# Side-chain swaps in a minibinder against a response regulatory domain

A tyrosine stands out at the binding site of this response regulatory domain-containing protein from Pseudomonadota, flanked by a glutamate and a pair of leucines. All structures and binding effects described here are computed estimates that no experiment has tested.

Target sequence: MDGLRGRRVLIVEDEYLLAEDLRMTLERFGAEVLGPVPSVGEAMATVADNPELDGAVLDMNLRGNMVFPVADMLTARGVPFFFTTGSATSAIPERYVGVMRFEKPFDPDIVAVELGKCLALAMRL

Starting minibinder: PPPEPERAERQAIAFLARLRRGLRRGFRDIREIHSPEAIERFQEVYALLEREGREGAVFEYLAR

The two are predicted to dock like this:
């Protein structure tokens, strides 16, 4: 169950202790973490600057901005991603209803396991 | 500006839940589980919760 080994994963999260818990957990599963970054602007810059990005975990509820422009960039590049959310009732564009979502507070081990499965499937041809 | 009480609760929960997971794995030194920066940030977050009288909600969550 090591689908994260050697993978480059972006974390977009503005709550520091959640972001750090997730970062350390993904690193324990073998990922190289980009960020965490706390804003849509920084996330977009990171995606643009890192063409070898393998996956991402995106906070739907960034202070002041919706994360969907970042999701659009990742979709255009074929990079899989999951959402985290502070509210199960957050509005989500229909194009993203099939994307896995984790309600805060979540168990970061579960996020790591599910992302690893997702990325492992992406490697099968 | 200080974090919203709800955001402070979530962050305190994440810190303490990670600490509990580390102890279950056999680690006994907080510095093996959390970075110095995380420990400092937790102290700030917890101080906010104490000022707001909300530390009880964090422990109720962790007791589940």
């Amino acid at each position: 169950m090591d689908g994260l080994r050697g993978r480059r994963v972006l974390i977009v999260e503005d709550e520091y202790l959640l972001a750090e818990d997730l970062r350390m957990t993904l690193e324990r599963f073998g990922a190289e973490v980009l960020g965490p970054v706390p804003s849509v602007g920084e996330a977009m810059a990171t995606v643009a600057d890192n063409p070898e990005l393998d996956g991402a975990v995106l906070d739907m509820n960034l202070r002041g901005n919706m994360v969907f422009p970042v999701a659009d960039m990742l979709t255009a590049r074929g990079v899989p991603f999951f959402f985290t959310t502070g509210s199960a009732t957050s509005a989500i564009p229909e194009r993203y209803v099939g994307v896995m979502r984790f309600e805060k507070p979540f168990d970061p081990d579960i996020v790591a396991v599910e992302l690893g499965k997702c990325l492992a499937l992406a490697m099968r041809l | 500006p200080p974090p919203e009480p709800e955001r402070a609760e979530r962050q305190a929960i994440a810190f303490l839940a990670r600490l509990r997971r580390g102890l279950r794995r056999g680690f006994r030194d907080i510095r093996e589980i959390h970075s110095p920066e995380a420990i400092e940030r937790f102290q700030e977050v917890y101080a906010l919760l104490e000022r707001e009288g909300r530390e009880g909600a964090v422990f109720e969550y962790l007791a589940r």

The binder's first helix supplies most of the interface, while its second helix meets target Y16 and L17 and its third reaches target P105. Each variant is built on and compared with the current lead, initially the starting design.

## R7->D

Q: What happens when binder R7, in the first helix, becomes aspartate?

A: The swap is expected to reduce affinity sharply. R7 forms salt bridges with target D14 and E15 and lies against target R63, whereas the variant cannot be placed reliably. Aspartate probably meets repulsion from those acidic neighbors. The starting design stays.

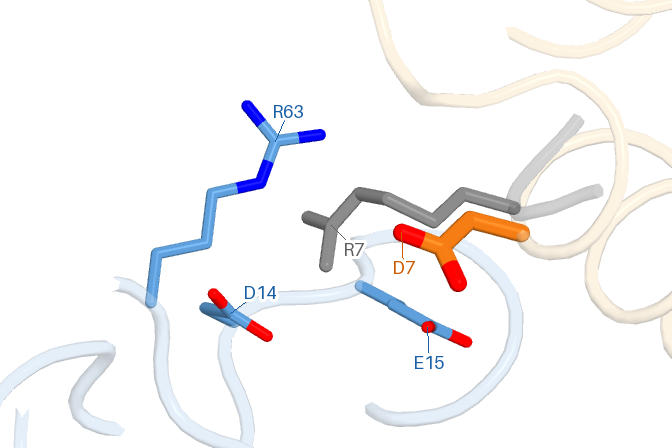
Binder R7->D, with the old side chain in gray, the new one in orange and target D14, E15 and R63 in blue. Dashes in these pictures mark polar contacts in a single prediction; the description keeps to bonds found in a majority of the models.

## Q11->M

Q: How does methionine fare in place of binder Q11, in the first helix?

A: Expected affinity drops steeply, so Q11 stays. Glutamine nestles against target E15, L17 and L18 and hydrogen-bonds to the backbone of Y16 and L17. Methionine has no amide to make those bonds, which may explain why no dependable binding arrangement emerges.

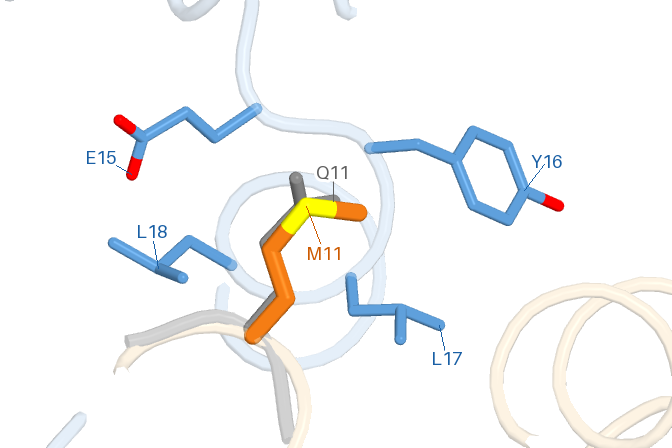
Q11->M overlaid on the earlier design's pose, with target E15, Y16, L17 and L18.

## R7->Y + F42->D

Q: What follows from tyrosine at binder position 7 and aspartate at 42, in the second helix?

A: Together they are expected to reduce affinity greatly, and neither is kept. The variant's placement is uncertain. Tyrosine cannot reproduce the salt bridges to target D14 and E15, and aspartate puts a charge where phenylalanine grazes target L17. Either swap could be responsible.

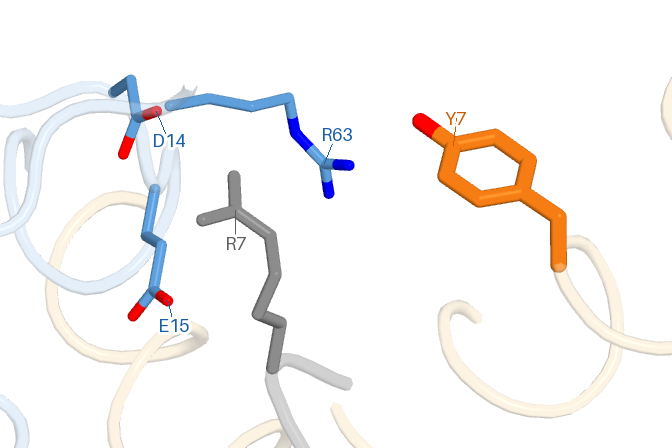
R7->Y superimposed on the earlier design's pose, with target D14, E15 and R63.

## Y46->W

Q: What does tryptophan do in place of binder Y46, in the second helix?

A: It is expected to enhance affinity, and this variant becomes the current lead. Neither ring makes lasting contact with the target, so the contacts do not explain the gain. Better packing within the binder is one possibility.

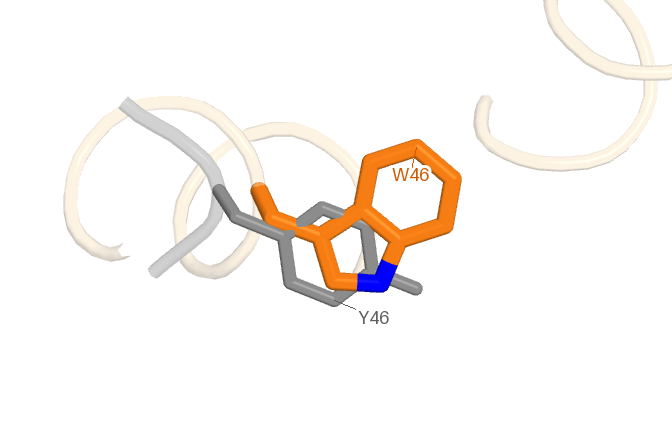
Y46->W, with no target residue near enough to draw.

## R10->V

Q: What if binder R10, in the first helix, becomes valine?

A: A large reduction in affinity is expected, and R10 is retained. Arginine forms a salt bridge with target E15 and rests against P105 and the like-charged K104. Short, neutral valine probably cannot span this patch, and the variant has no well-defined position on the target.

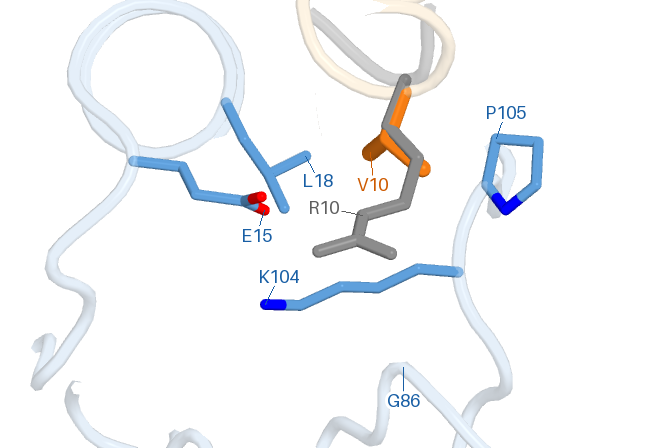
R10->V beside target E15, L18, G86, K104 and P105.

## V45->L

Q: How does leucine compare with valine at binder position 45, in the second helix?

A: Leucine is expected to enhance affinity and joins the current lead. Valine only brushes target L17, while the longer leucine packs against it. That hydrophobic contact seems to outweigh the loss of packing by binder Q11 and A14 against target L18.

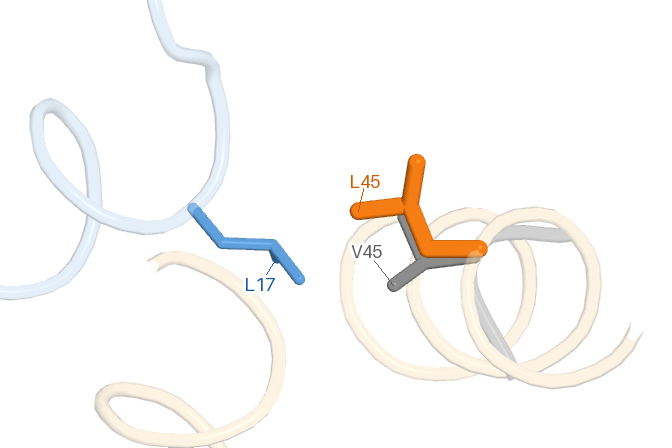
V45->L next to target L17.

## P5->V + R41->K

Q: What comes of valine at binder position 5, in the first helix, with lysine at 41, in the second?

A: The pair is expected to enhance affinity greatly, and both swaps are carried forward. The contacts offer no clear reason. Position 5 has no stable target contact before or after, and lysine lies against target Y16 and L17 as arginine does. Binder R7 even loses its salt bridges to target D14 and E15 and its packing against R63. Removing proline might steady the helix, but neither swap can be credited alone.

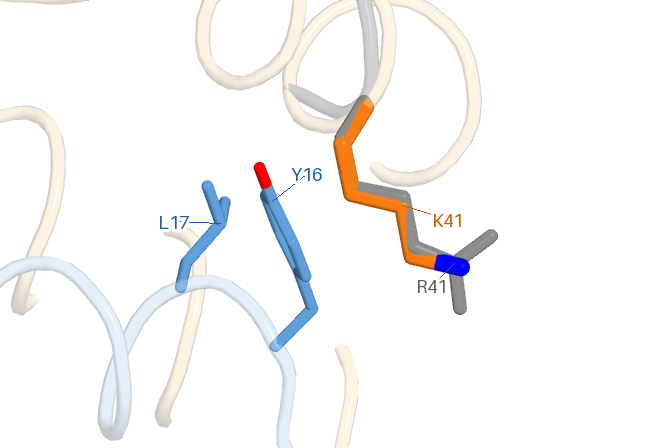
R41->K beside target Y16 and L17.

## R21->N + F42->Y

Q: What is the effect of asparagine at binder position 21, in the first helix, plus tyrosine at 42?

A: Affinity is expected to stay about level, and the current lead is unchanged. Asparagine gives up arginine's salt bridge to target D21 and its packing against P108, while position 42 still skims target L17. Elsewhere, binder R10 gains packing against target E15 and L18, and binder R18 stops packing against target D21 and nears the positive R28. These gains and losses may cancel.

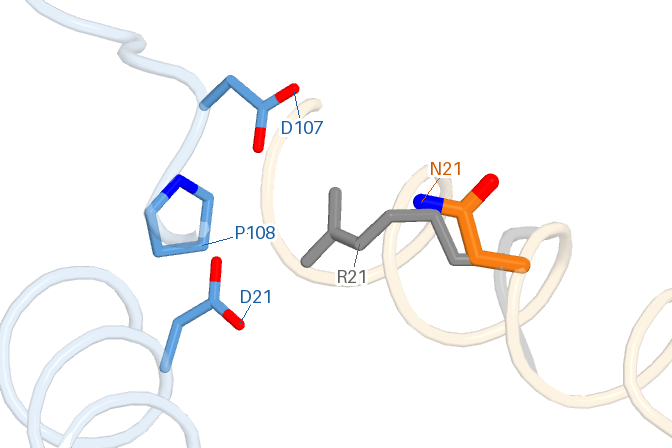
R21->N with target D21, D107 and P108.

## Q11->E

Q: What happens when binder Q11 becomes glutamate?

A: This is expected to reduce affinity markedly, so glutamine remains. Glutamate keeps the backbone hydrogen bonds to target Y16 and L17, and both it and binder A14 gain packing against target L18. Lost contacts therefore do not explain the result. A plausible cause is the cost of burying a negative charge beside target E15.

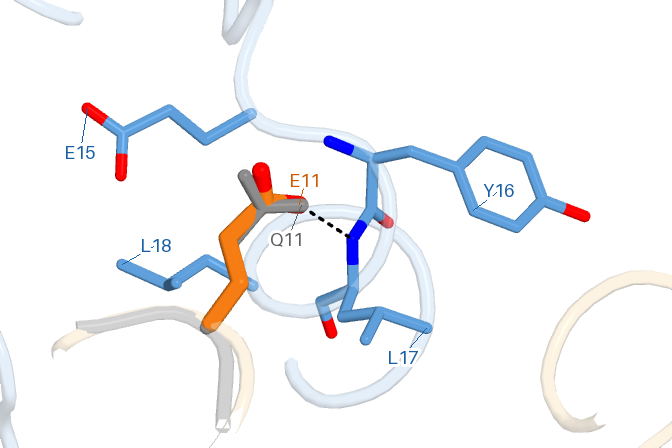
Q11->E among target E15, Y16, L17 and L18.

## R21->K + A38->E

Q: How does the binder respond to lysine at position 21 and glutamate at 38, in the second helix?

A: Its expected affinity falls sharply, and both swaps are dropped. In the current lead, R21 pairs with target D21 and contacts P108, while A38 lightly touches target Y16 and L17. The variant yields no trustworthy complex. Since lysine preserves the charge, a glutamate crowding those hydrophobic residues is the likelier cause, though it is not tested alone.

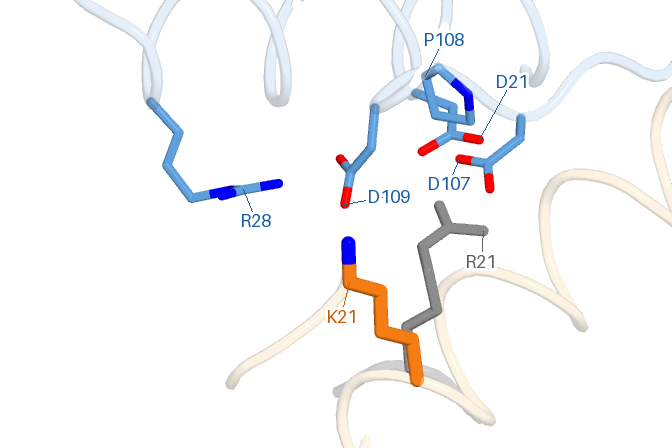
R21->K overlaid on the earlier design's pose, with target D21, R28, D107, P108 and D109.

## I13->E + A17->L

Q: What about glutamate at binder position 13 and leucine at 17, both in the first helix?

A: The combination is expected to reduce affinity severely and is set aside. Isoleucine packs against target P105, which glutamate hardly reaches, and binder Y61 loses its hydrogen bond to that proline's backbone. Binder position 17 makes no persistent target contact either way. The proline ring probably prefers a nonpolar partner, although the new leucine may contribute to the loss.

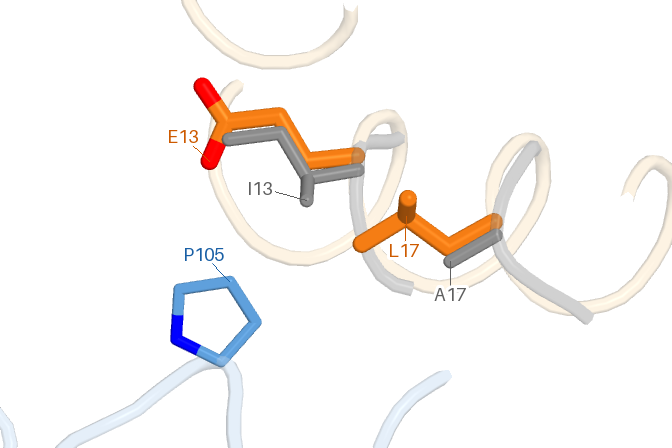
I13->E + A17->L with target P105.

## R7->Q

Q: How does glutamine fare at binder position 7?

A: Greatly reduced affinity is expected, so arginine stays. Both side chains lie against target E15, and glutamine removes a like charge near target R63, so the contacts do not account for the drop. Even without salt bridges, arginine may benefit from longer-range attraction to target D14 and E15.

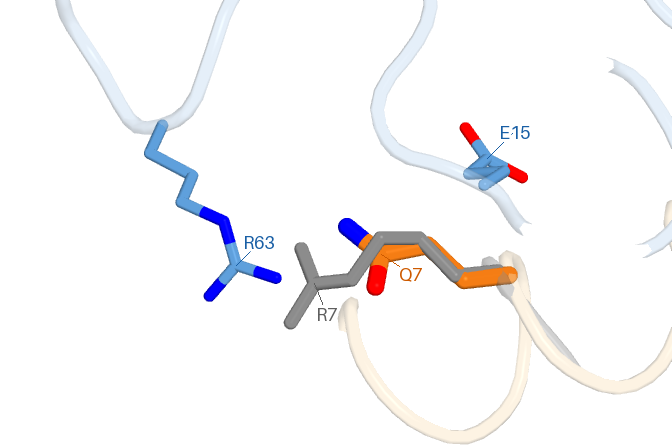
R7->Q beside target E15 and R63.

## Q11->K + R18->Y

Q: What results from lysine at binder position 11 with tyrosine at 18, further along the first helix?

A: These swaps are expected to reduce affinity steeply, and the current lead stands. No reliable placement is found. Lysine lacks the amide suited to the backbone of target Y16 and L17, and tyrosine cannot replace the salt bridge from binder R18 to target D21. Their effects cannot be separated here.

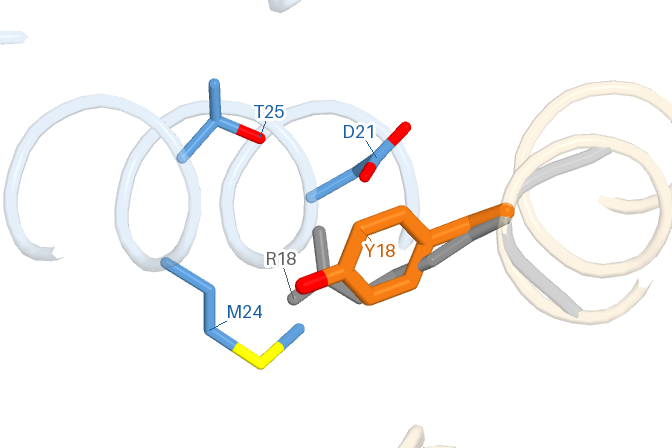
R18->Y superimposed on the earlier design's pose, with target D21, M24 and T25.

## R7->W

Q: What if binder R7 becomes tryptophan?

A: Affinity is expected to fall a long way, and the swap is not kept. Tryptophan rests on target R63 but gives up arginine's contact with E15. Like the aspartate, tyrosine and glutamine variants, this is consistent with a preference for a long, positive side chain here.

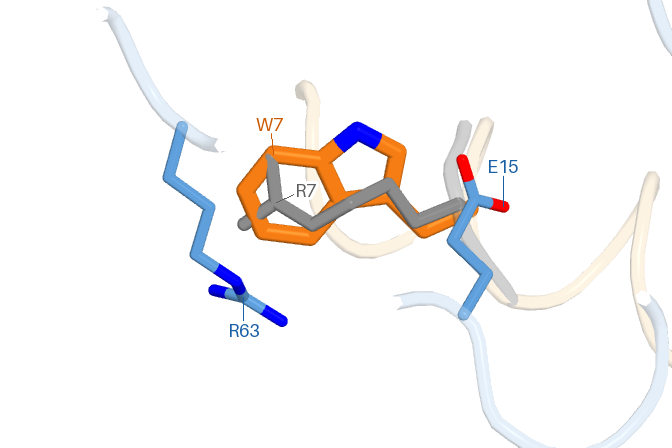
R7->W near target E15 and R63.

## E50->R

Q: What does arginine do in place of binder E50, in the second helix?

A: The charge reversal is expected to reduce affinity, so glutamate remains. Neither residue consistently touches the target, which leaves the result unexplained by contacts. The swap may disturb charge interactions within the binder.

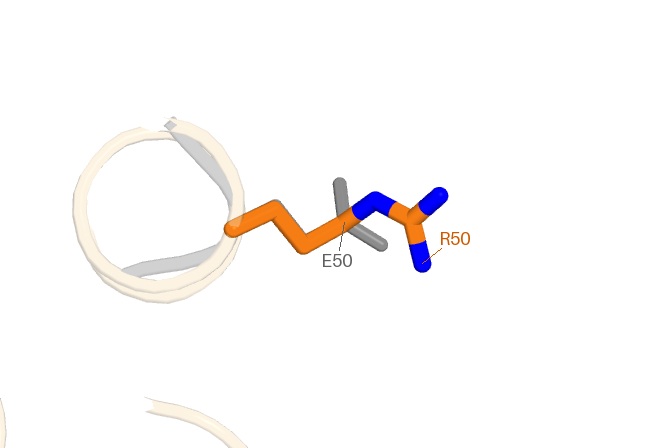
E50->R, with no target residue close enough to appear.

## R18->W

Q: How does tryptophan compare with arginine at binder position 18?

A: Tryptophan is expected to reduce affinity and is left out. It keeps the packing against target D21 and M24 and adds E20, but loses the salt bridge to D21 and the hydrogen bond to T25. The extra packing apparently does not repay those polar interactions.

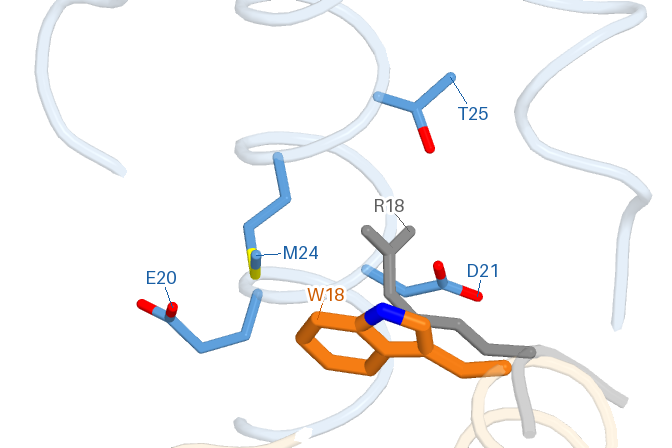
R18->W with target E20, D21, M24 and T25.

## A38->W

Q: What happens when binder A38 becomes tryptophan?

A: A steep reduction in affinity is expected, and alanine stays. Alanine just grazes target Y16 and L17, while the tryptophan variant has no convincing bound arrangement. Alongside the variant carrying glutamate here, this suggests there is little room for a larger side chain.

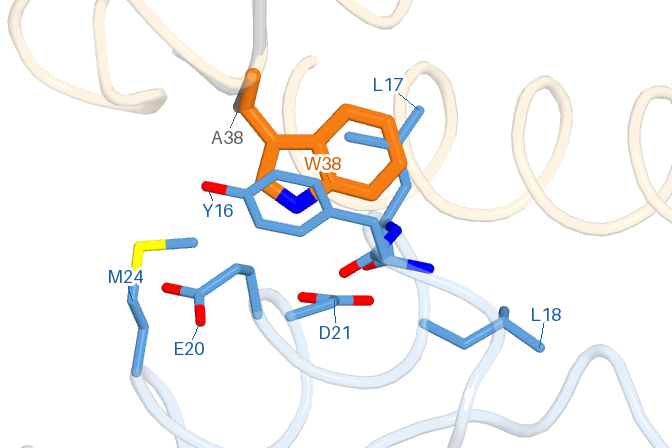
A38->W overlaid on the earlier design's pose, with target Y16, L17, L18, E20, D21 and M24.

## The resulting design

The best design of the series carries P5->V + R41->K + V45->L + Y46->W. Its interface is modeled with confidence, and its expected affinity is far above that of the start.

Its sequence: PPPEVERAERQAIAFLARLRRGLRRGFRDIREIHSPEAIEKFQELWALLEREGREGAVFEYLAR

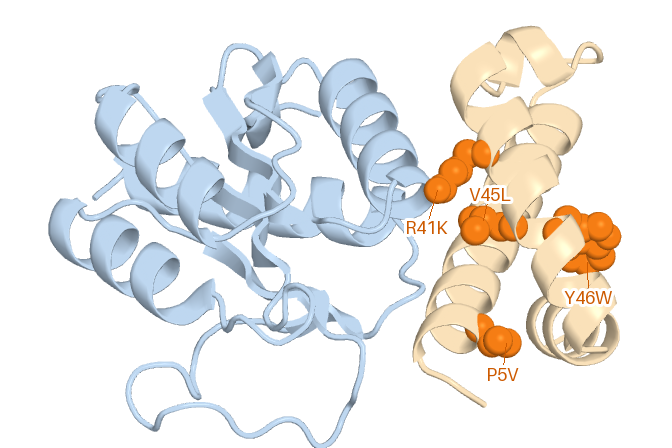
The whole final complex, with the target in pale blue, the binder in pale orange and side chains that differ from the start as orange spheres.

## What this target wants from a binder

The predictions favor a first helix that presents arginines to the target's acidic residues: binder R7 and R10 near target E15, and binder R18 at target D21 and T25. Binder R21 and R25 add salt bridges to target D21 and D109, though R21 appears dispensable in one combination and R25 is untested. At binder position 11, the favored residue is a neutral glutamine that hydrogen-bonds to the backbone of target Y16 and L17.

They also favor covering the target's nonpolar surfaces. Binder F15 and K41 lie against target L17, with K41 also meeting Y16, and leucine is preferred over valine at nearby position 45. Binder I13 and Y61 cover target P105. Away from the interface, binder W46 and E50 are preferred, while V5 is supported only together with K41.

The models argue against replacing binder R7, R10 or R18, and against a charged or nonpolar side chain at position 11. They also disfavor bulk at position 38 and, less certainly because the swaps come in pairs, acidic residues at positions 13, 38 and 42.